Side-chain swaps in a minibinder against an HD domain-containing protein

The target is an HD domain-containing protein from a marine sediment metagenome, and the sequence shown may be a single domain of it.

Target sequence: MTKRDFIRMAKWISENTSADEEWAHIRASHIKFVCHIAEEAEKLQGNRKVFEKELFLRAIVHYDKERKTEK

Starting binder sequence: SLSSDDKAIVGAVKAMMELRNNPGVSVELILKIASRLLKAFKKNPKVRKRLDDFYDAVDRGEDYAEARRRFLRRVLKIAKSEELKRLIREALAQ

Folding the sequences together gives this model.
């Protein structure tokens, strides 16, 4: 899996889940899912560190902000 | 026809099976699984809790196969349809 793949997943989370307090738990669960998939993929395809959790989280926030500022 | 609770359980069980049976990980597969989990999380709080417990256990370093079996046993307890119970038992048998 590549950095581009994780950016696509971050965009999906931004578009399909909410950061609002009542829904934030669902987003957190999906973030946990992606983290686990990244770790399992590294084990199955060789032990390469491709996934950076903090970069992934920043990408989600980036797409959240991009939607609010686009006209 | 399955109840709404059983539909949420089917989604989560199928997601776990697809992940287990697909050693090549693609973004398209991951997004399909994520969509099923989103439905399960929204539809049934009991299923959501069991999925979260599964992910937390794996994050702590528990063996994936053991965490998966515990998840499947826990959702078997709340499944209502005999058809769904049979599916879960088959998943437990590997």
């Amino acid at each position: 899996m590549t950095k581009r793949d994780f950016i696509r997943m971050a965009k999906w989370i931004s578009e399909n889940t909410s950061a609002d307090e009542e829904w934030a738990h669902i987003r957190a669960s999906h973030i946990k899912f992606v983290c686990h998939i990244a770790e399992e993929a590294e084990k199955l395809q060789g032990n390469r560190k491709v996934f950076e959790k903090e970069l992934f989280l920043r990408a989600i926030v980036h797409y959240d902000k991009e939607r609010k500022t686009e006209k | 026809s399955l109840s709404s609770d059983d539909k949420a359980i089917v989604g989560a069980v199928k997601a776990m099976m697809e992940l287990r049976n697909n050693p090549g990980v693609s973004v398209e597969l991951i997004l399909k699984i994520a969509s099923r989990l989103l439905k399960a999380f929204k539809k049934n709080p009991k299923v959501r809790k069991r999925l979260d417990d599964f992910y937390d256990a794996v994050d702590r370093g528990e063996d994936y196969a053991e965490a998966r079996r515990r998840f499947l046993r826990r959702v078997l307890k709340i499944a209502k349809s005999e058809e769904l119970k049979r599916l879960i038992r088959e998943a437990l048998a590997q």

All structures and binding effects described here are predicted, not measured, and may be mistaken.

The first variant makes F54→M in binder helix 3 and Y64→K in helix 4. F54 has no steady contact with the target, and Y64 only grazes target E40. Carrying both swaps, the binder is greatly improved in predicted binding over the starting design, and becomes the parent sequence (the best so far). K64 lies against E40 and forms a salt bridge, while M54 remains out of contact. Binder R48 gains a hydrogen bond to target S29, and Y55 meets target K32. The new charge pair is a plausible cause, although neither swap is tested alone.

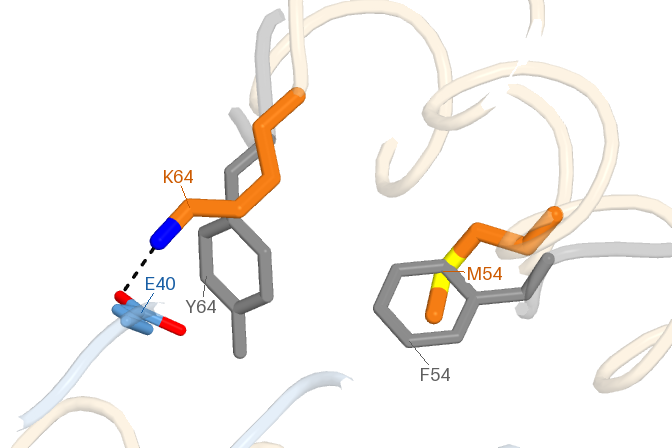
Y64→K and F54→M are shown with target E40, with old side chains in gray, new ones in orange and target residues in blue. Dashes in these pictures mark polar contacts in a single prediction; the text counts only contacts that most of the models share.

Two swaps in binder helix 2 follow, E28→Q and I30→V. E28 forms a salt bridge with target R8, and I30 rests on target M1, M9 and I37. Per the model, binding falls sharply relative to the parent sequence, and no reliable pose emerges. Glutamine removes the charge and valine shortens a hydrophobic contact, so either could be responsible.

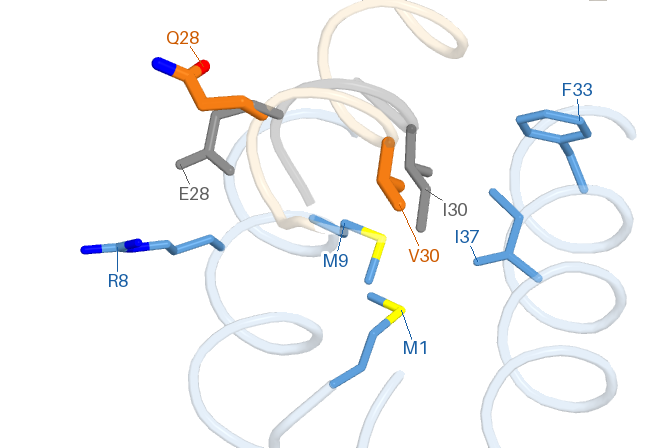
I30→V and E28→Q are shown with target M1, R8, M9, F33 and I37.

L38→Y alters a helix 2 leucine that contacts target W12 and H30 and makes a backbone hydrogen bond to H30. The prediction marks this variant as probably a worse binder, and it is set aside. Y38 lies against target T17, I26 and H30 and hydrogen-bonds to the S18 backbone, but leaves W12. Binder R48 also loses its bond to target S29. The tyrosine seems to make its new contacts at the expense of more useful ones.

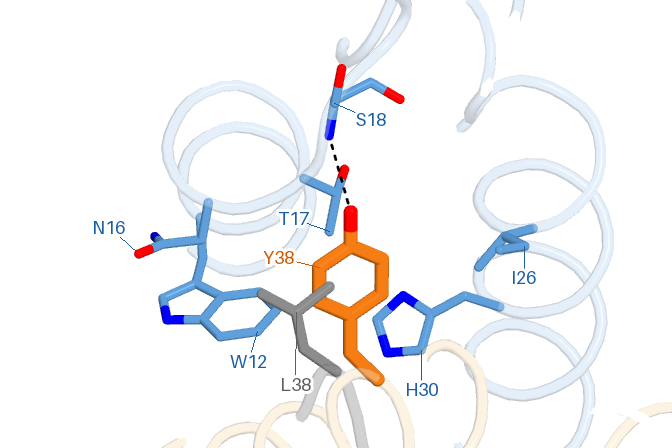
L38→Y is shown with target W12, N16, T17, S18, I26 and H30.

The next variant combines I30→V and L38→F with D52→S in helix 3. Binder I30 touches target M1, M9 and I37, L38 touches W12 and H30, and D52 hydrogen-bonds to S29. Carrying these swaps, the binder is severely impaired in predicted binding relative to the parent sequence and cannot be placed with confidence. I30→V recurs from an earlier variant with the same result, which casts suspicion on the smaller side chain without isolating it.

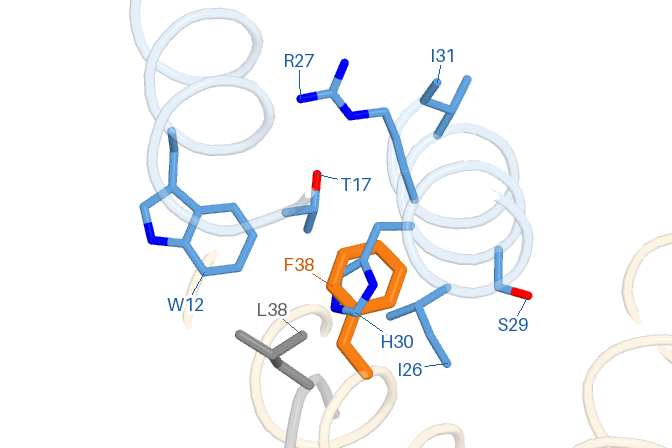
L38→F, overlaid on the parent pose, is shown with target W12, T17, I26, S29 and H30.

A12→V changes a residue in binder helix 1 that makes no lasting contact with the target. Per the model, binding moves upward, and this variant becomes the parent sequence. V12 is also out of contact, so the interface does not explain the gain. Better packing within the binder is one possibility.

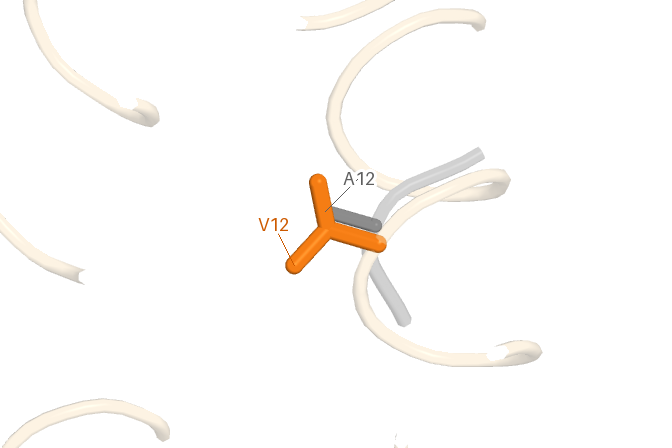
A12→V is shown, with no target residue near enough to be drawn.

L37→Y, L38→A and F41→I all fall in binder helix 2. L37 lies on target F33, L38 on W12 and H30, and F41 on S29 and H30. The forecast is a much worse binder than the parent sequence, with no dependable pose. One side chain grows while two shrink, which probably spoils the fit of this helix face.

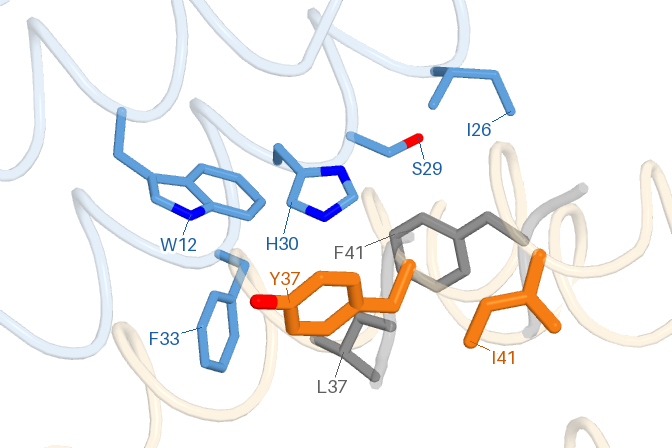
L37→Y and F41→I, overlaid on the parent pose, are shown with target W12, I26, S29, H30 and F33.

Another variant makes P23→F in a binder loop, L31→V in helix 2 and D56→Q in helix 3. P23 brushes target L44, L31 covers target M9 and W12, and D56 pairs with target K32. With these swaps, the binder is predicted to be strongly impaired relative to the parent sequence, and its placement is uncertain. Shorter hydrophobic reach, a lost charge pair and a more flexible loop could each contribute.

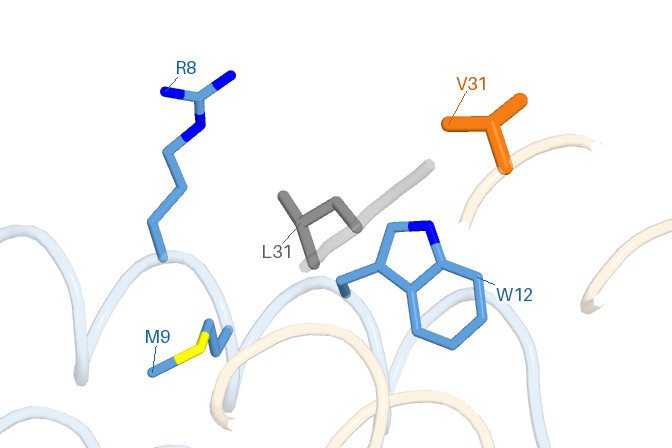
L31→V, overlaid on the parent pose, is shown with target R8, M9 and W12.

D5→E and S35→A lie in binder helices 1 and 2. Binder D5 has no steady target contact, and S35 only skims target W12. Modelled binding moves neither up nor down to any clear degree, and the parent sequence is retained. E5 stays out of contact and A35 skims W12 as before, suggesting that the serine hydroxyl matters little.

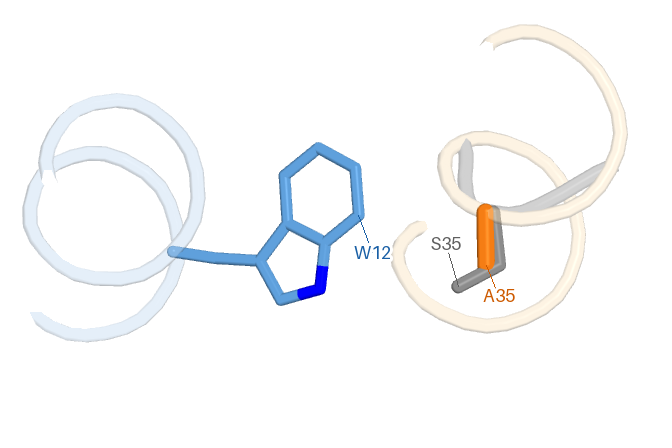
S35→A is shown with target W12.

V27→N and E28→M affect the start of binder helix 2, where V27 contacts target D5 and M9 and E28 pairs with target R8. This variant is predicted to be a far worse binder than the parent sequence, and it yields no trustworthy pose. A polar amide replaces a hydrophobic contact and methionine cannot form the salt bridge, so both swaps plausibly mismatch their surroundings.

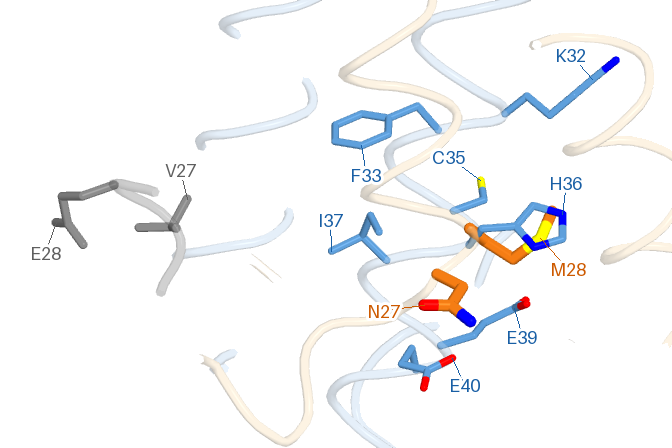
V27→N and E28→M, overlaid on the parent pose, are shown with target K32, F33, H36, I37 and E40.

A34→P, S35→Q and L37→V cluster midway along binder helix 2. A34 sits against target W12 and makes a backbone hydrogen bond to H30, S35 grazes W12, and L37 contacts F33. Carrying all three, the binder is heavily impaired in computed binding relative to the parent sequence and has no well-defined pose. Proline is the leading suspect because it lacks the backbone NH that a helix needs, though valine also suits helices less well than leucine.

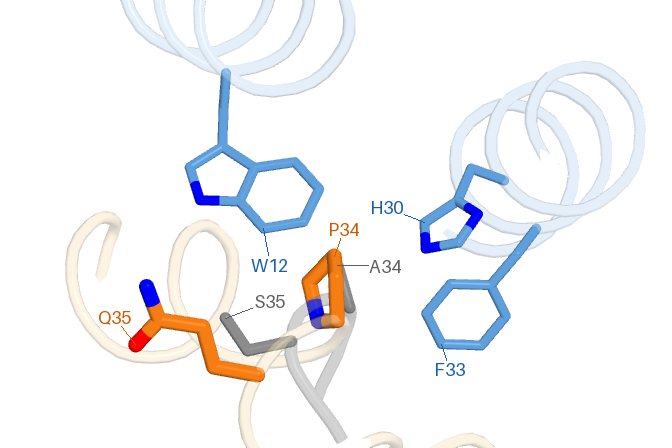
A34→P and S35→Q are shown with target W12, H30 and F33.

L38→F and F41→Y in helix 2 are combined with K64→R in helix 4. Binder L38 touches target W12 and H30, F41 touches S29 and H30, and K64 pairs with E40. Per the model, binding stays about level, and the parent sequence is kept. The pose shifts, with F38 against target I26, S29, H30 and F33, and Y41 against S29 and F33. R64 still touches E40, but now forms a salt bridge with target E39 and a hydrogen bond to H36. Binder A34 leaves target W12, and L19 and I33 leave F33. Gains and losses appear to cancel, and phenylalanine at 38 is tolerated in this setting.

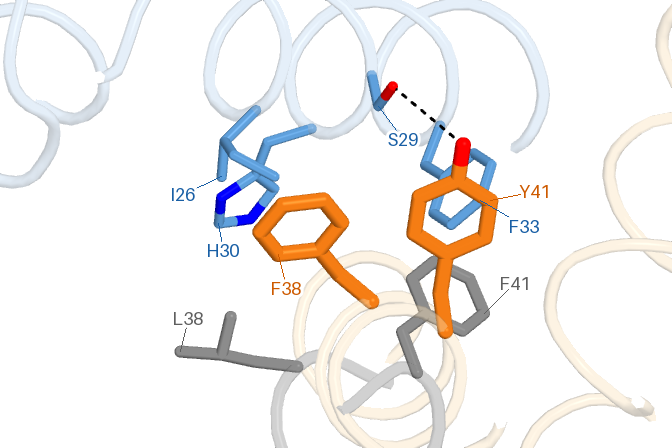
L38→F and F41→Y are shown with target I26, S29, H30 and F33, the old binder being overlaid on the new pose.

S35→L and L37→T change two helix 2 residues, one lightly touching target W12 and the other resting on F33. The prediction reads as probably a worse binder, so neither swap is kept. L35 now packs against W12, and T37 hydrogen-bonds to target H30 while still touching F33. However, binder L38 loses W12 and its backbone bond to H30, and L19 loses F33. A short, polar threonine may be a poor partner for the F33 ring, but its effect is not isolated.

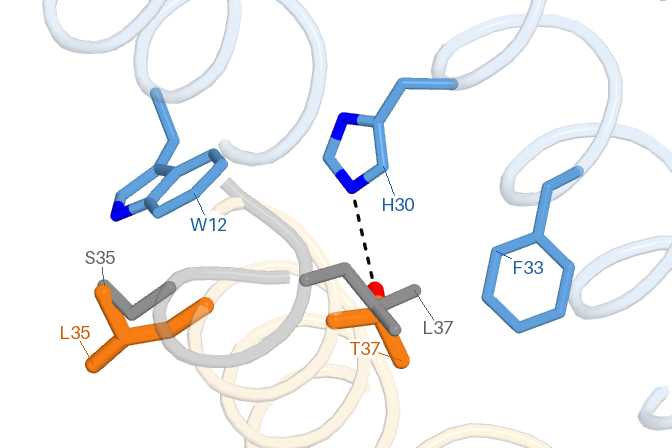
L37→T and S35→L are shown with target W12, H30 and F33.

L37→M in helix 2 is accompanied by V75→L and I78→E in helix 4. Of the old residues, only L37 steadily contacts the target, at F33. Carrying these swaps, the binder is improved in predicted binding and becomes the parent sequence. M37 stays on F33, while L75 and E78 remain out of contact. Binder S35 settles against target W12, L38 trades W12 for T17, and V25 gains a backbone hydrogen bond to Q45. Backbone bonds from L38 to target H30 and from Y55 to H36 are lost. Flexible methionine may fit the F33 ring well, but the helix 4 swaps could equally help through the binder's own fold.

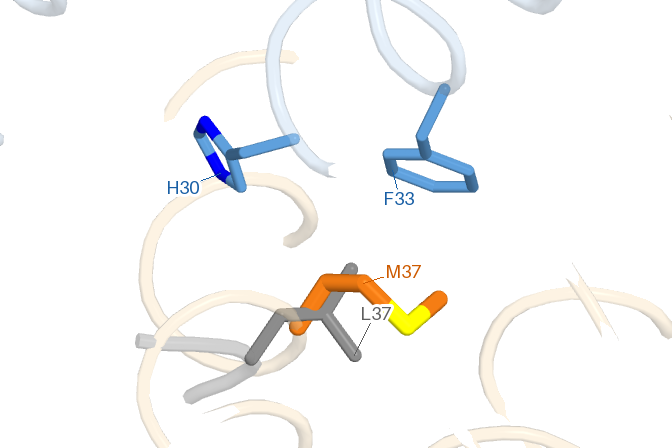
L37→M is shown with target H30 and F33.

Y55→S replaces a helix 3 tyrosine that spans target K32, F33 and H36. Per the model, binding moves downward, and the parent sequence stands. S55 only just reaches K32. Binder F41 gains contact with target F33, but L19 loses it, and R48 loses its hydrogen bond to S29. Serine is probably too small to cover the surface that the ring occupied.

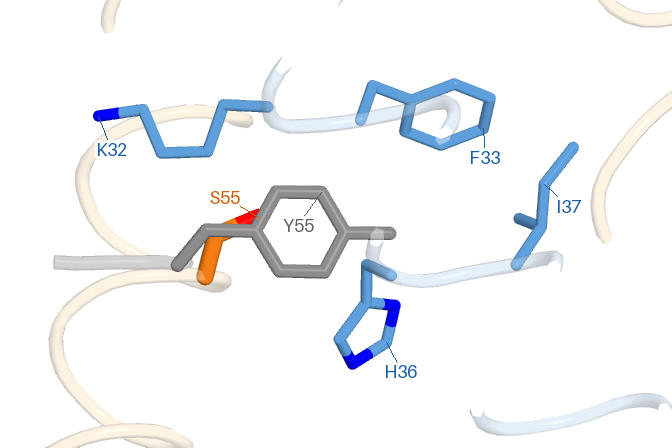
Y55→S is shown with target K32, F33, H36 and I37.

The next variant makes L31→F and A34→E in helix 2 and Y55→F in helix 3. L31 contacts target R8, M9 and W12, A34 meets W12 and H30, and Y55 spans K32, F33 and H36. The forecast is a much worse binder than the parent sequence. Both phenylalanines keep their predecessors' partners, and E34 lies against W12 and hydrogen-bonds to H30. Yet binder E28 loses its salt bridge with R8, V25 its bond to Q45, and L38 its contact with H30. The bulkier residues at 31 and 34 may displace helix 2, and a carboxylate may sit poorly against tryptophan.

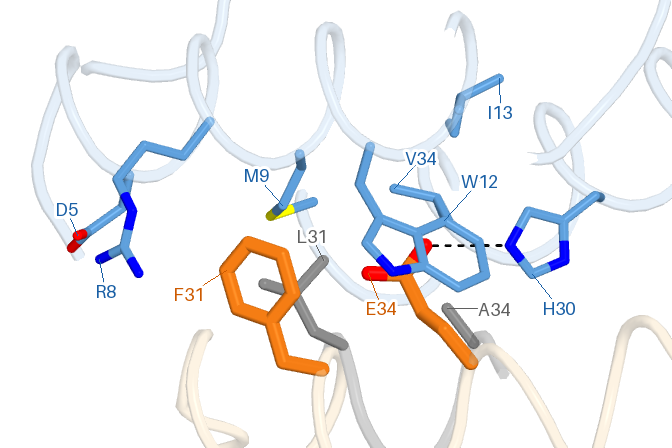
A34→E and L31→F are shown with target R8, M9, W12 and H30.

E28→F, L31→Y and K42→E run along binder helix 2. E28 pairs with target R8, L31 lies on R8, M9 and W12, and K42 touches I26. With these swaps, the binder is greatly impaired in predicted binding relative to the parent sequence, and no convincing pose is found. The missing charge at 28 and crowding by two new rings are likely factors, although the charge reversal at 42 cannot be excluded.

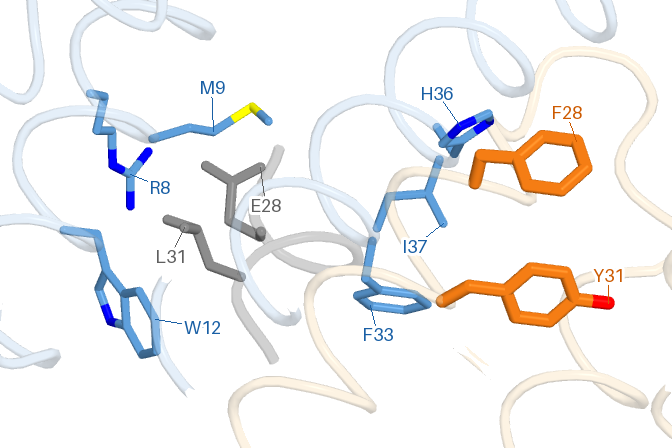
L31→Y and E28→F, overlaid on the parent pose, are shown with target R8, M9, W12 and F33.

S26→F changes a binder loop residue without steady target contact, and Y55→R changes the helix 3 ring lying over target K32, F33 and H36. Modelled binding drops steeply relative to the parent sequence, and the pose is unresolved. Arginine would bring positive charge close to K32 while removing the ring, though phenylalanine might also disturb the loop.

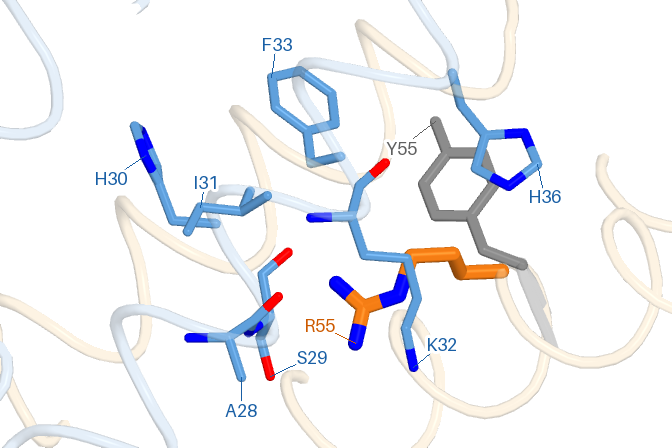
Y55→R, overlaid on the parent pose, is shown with target S29, H30, K32, F33 and H36.

F41→A trims the helix 2 side chain that covers target S29 and H30. The variant is predicted to be a far worse binder than the parent sequence, with no credible pose. Because the swap stands alone, it indicates that this ring is important, presumably for filling space at the interface. Tolerance of tyrosine here, in combination with other swaps, agrees with that reading.

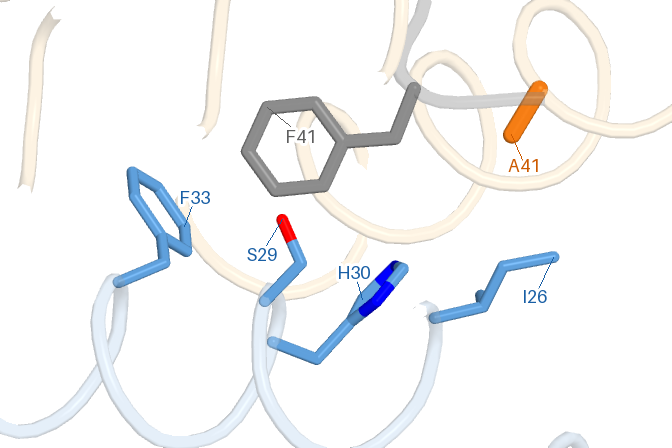
F41→A is shown with target I26, S29, H30 and F33.

P23→H and V25→Q lie in the loop before binder helix 2. P23 brushes target L44 and Q45, and V25 contacts A41 and makes a backbone hydrogen bond to Q45. Carrying both, the binder is essentially unchanged in predicted binding, and the parent sequence is retained. H23 grazes L44, and Q25 keeps A41 but loses the bond to Q45. This edge of the interface appears to accept polar side chains.

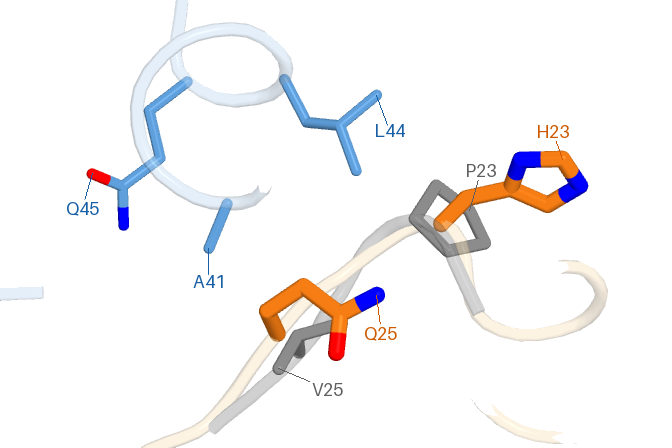
V25→Q and P23→H are shown with target A41, L44 and Q45.

The best design overall carries A12→V, L37→M, F54→M, Y64→K, V75→L and I78→E. It is predicted to bind far better than the starting design, and its interface is modelled with confidence.

Final binder sequence: SLSSDDKAIVGVVKAMMELRNNPGVSVELILKIASRMLKAFKKNPKVRKRLDDMYDAVDRGEDKAEARRRFLRRLLKEAKSEELKRLIREALAQ

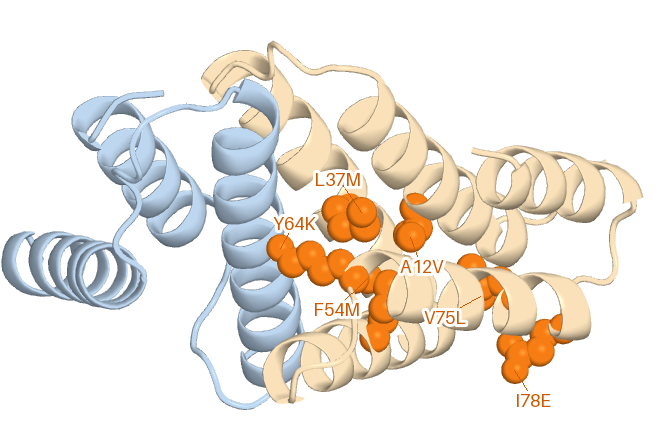
The final complex is shown with the target in pale blue, the binder in pale orange and side chains that differ from the start as orange spheres.

Against this target, the predictions favor a largely hydrophobic face on binder helix 2. V27, I30 and L31 cover the patch around target M9, a small A34 fits against W12, leucine at 38 meets H30, and methionine at 37 joins L19 and I33 on F33. The single swaps support an aromatic ring at binder 41, over target S29 and H30, and a large side chain such as tyrosine at 55, over K32, F33 and H36.

Around this core, the favored design matches the target's charges, with binder E28 against R8, D52 and D56 against K32, and K64 against E40. Binder R48 and D52 also hydrogen-bond to target S29, and D59 to H36. Positions away from the target can matter too, as valine at binder 12 shows.

The predictions disfavor alanine at binder 41, serine at 55 and tyrosine at 38. With less certainty, because the swaps come in groups, they also disfavor removing the acid at 28, shortening 30, changing the size of 31, placing proline or glutamate at 34, putting short branched residues or tyrosine at 37, and placing a positive charge at 55. Added contacts do not by themselves improve predicted binding, particularly when established ones are lost.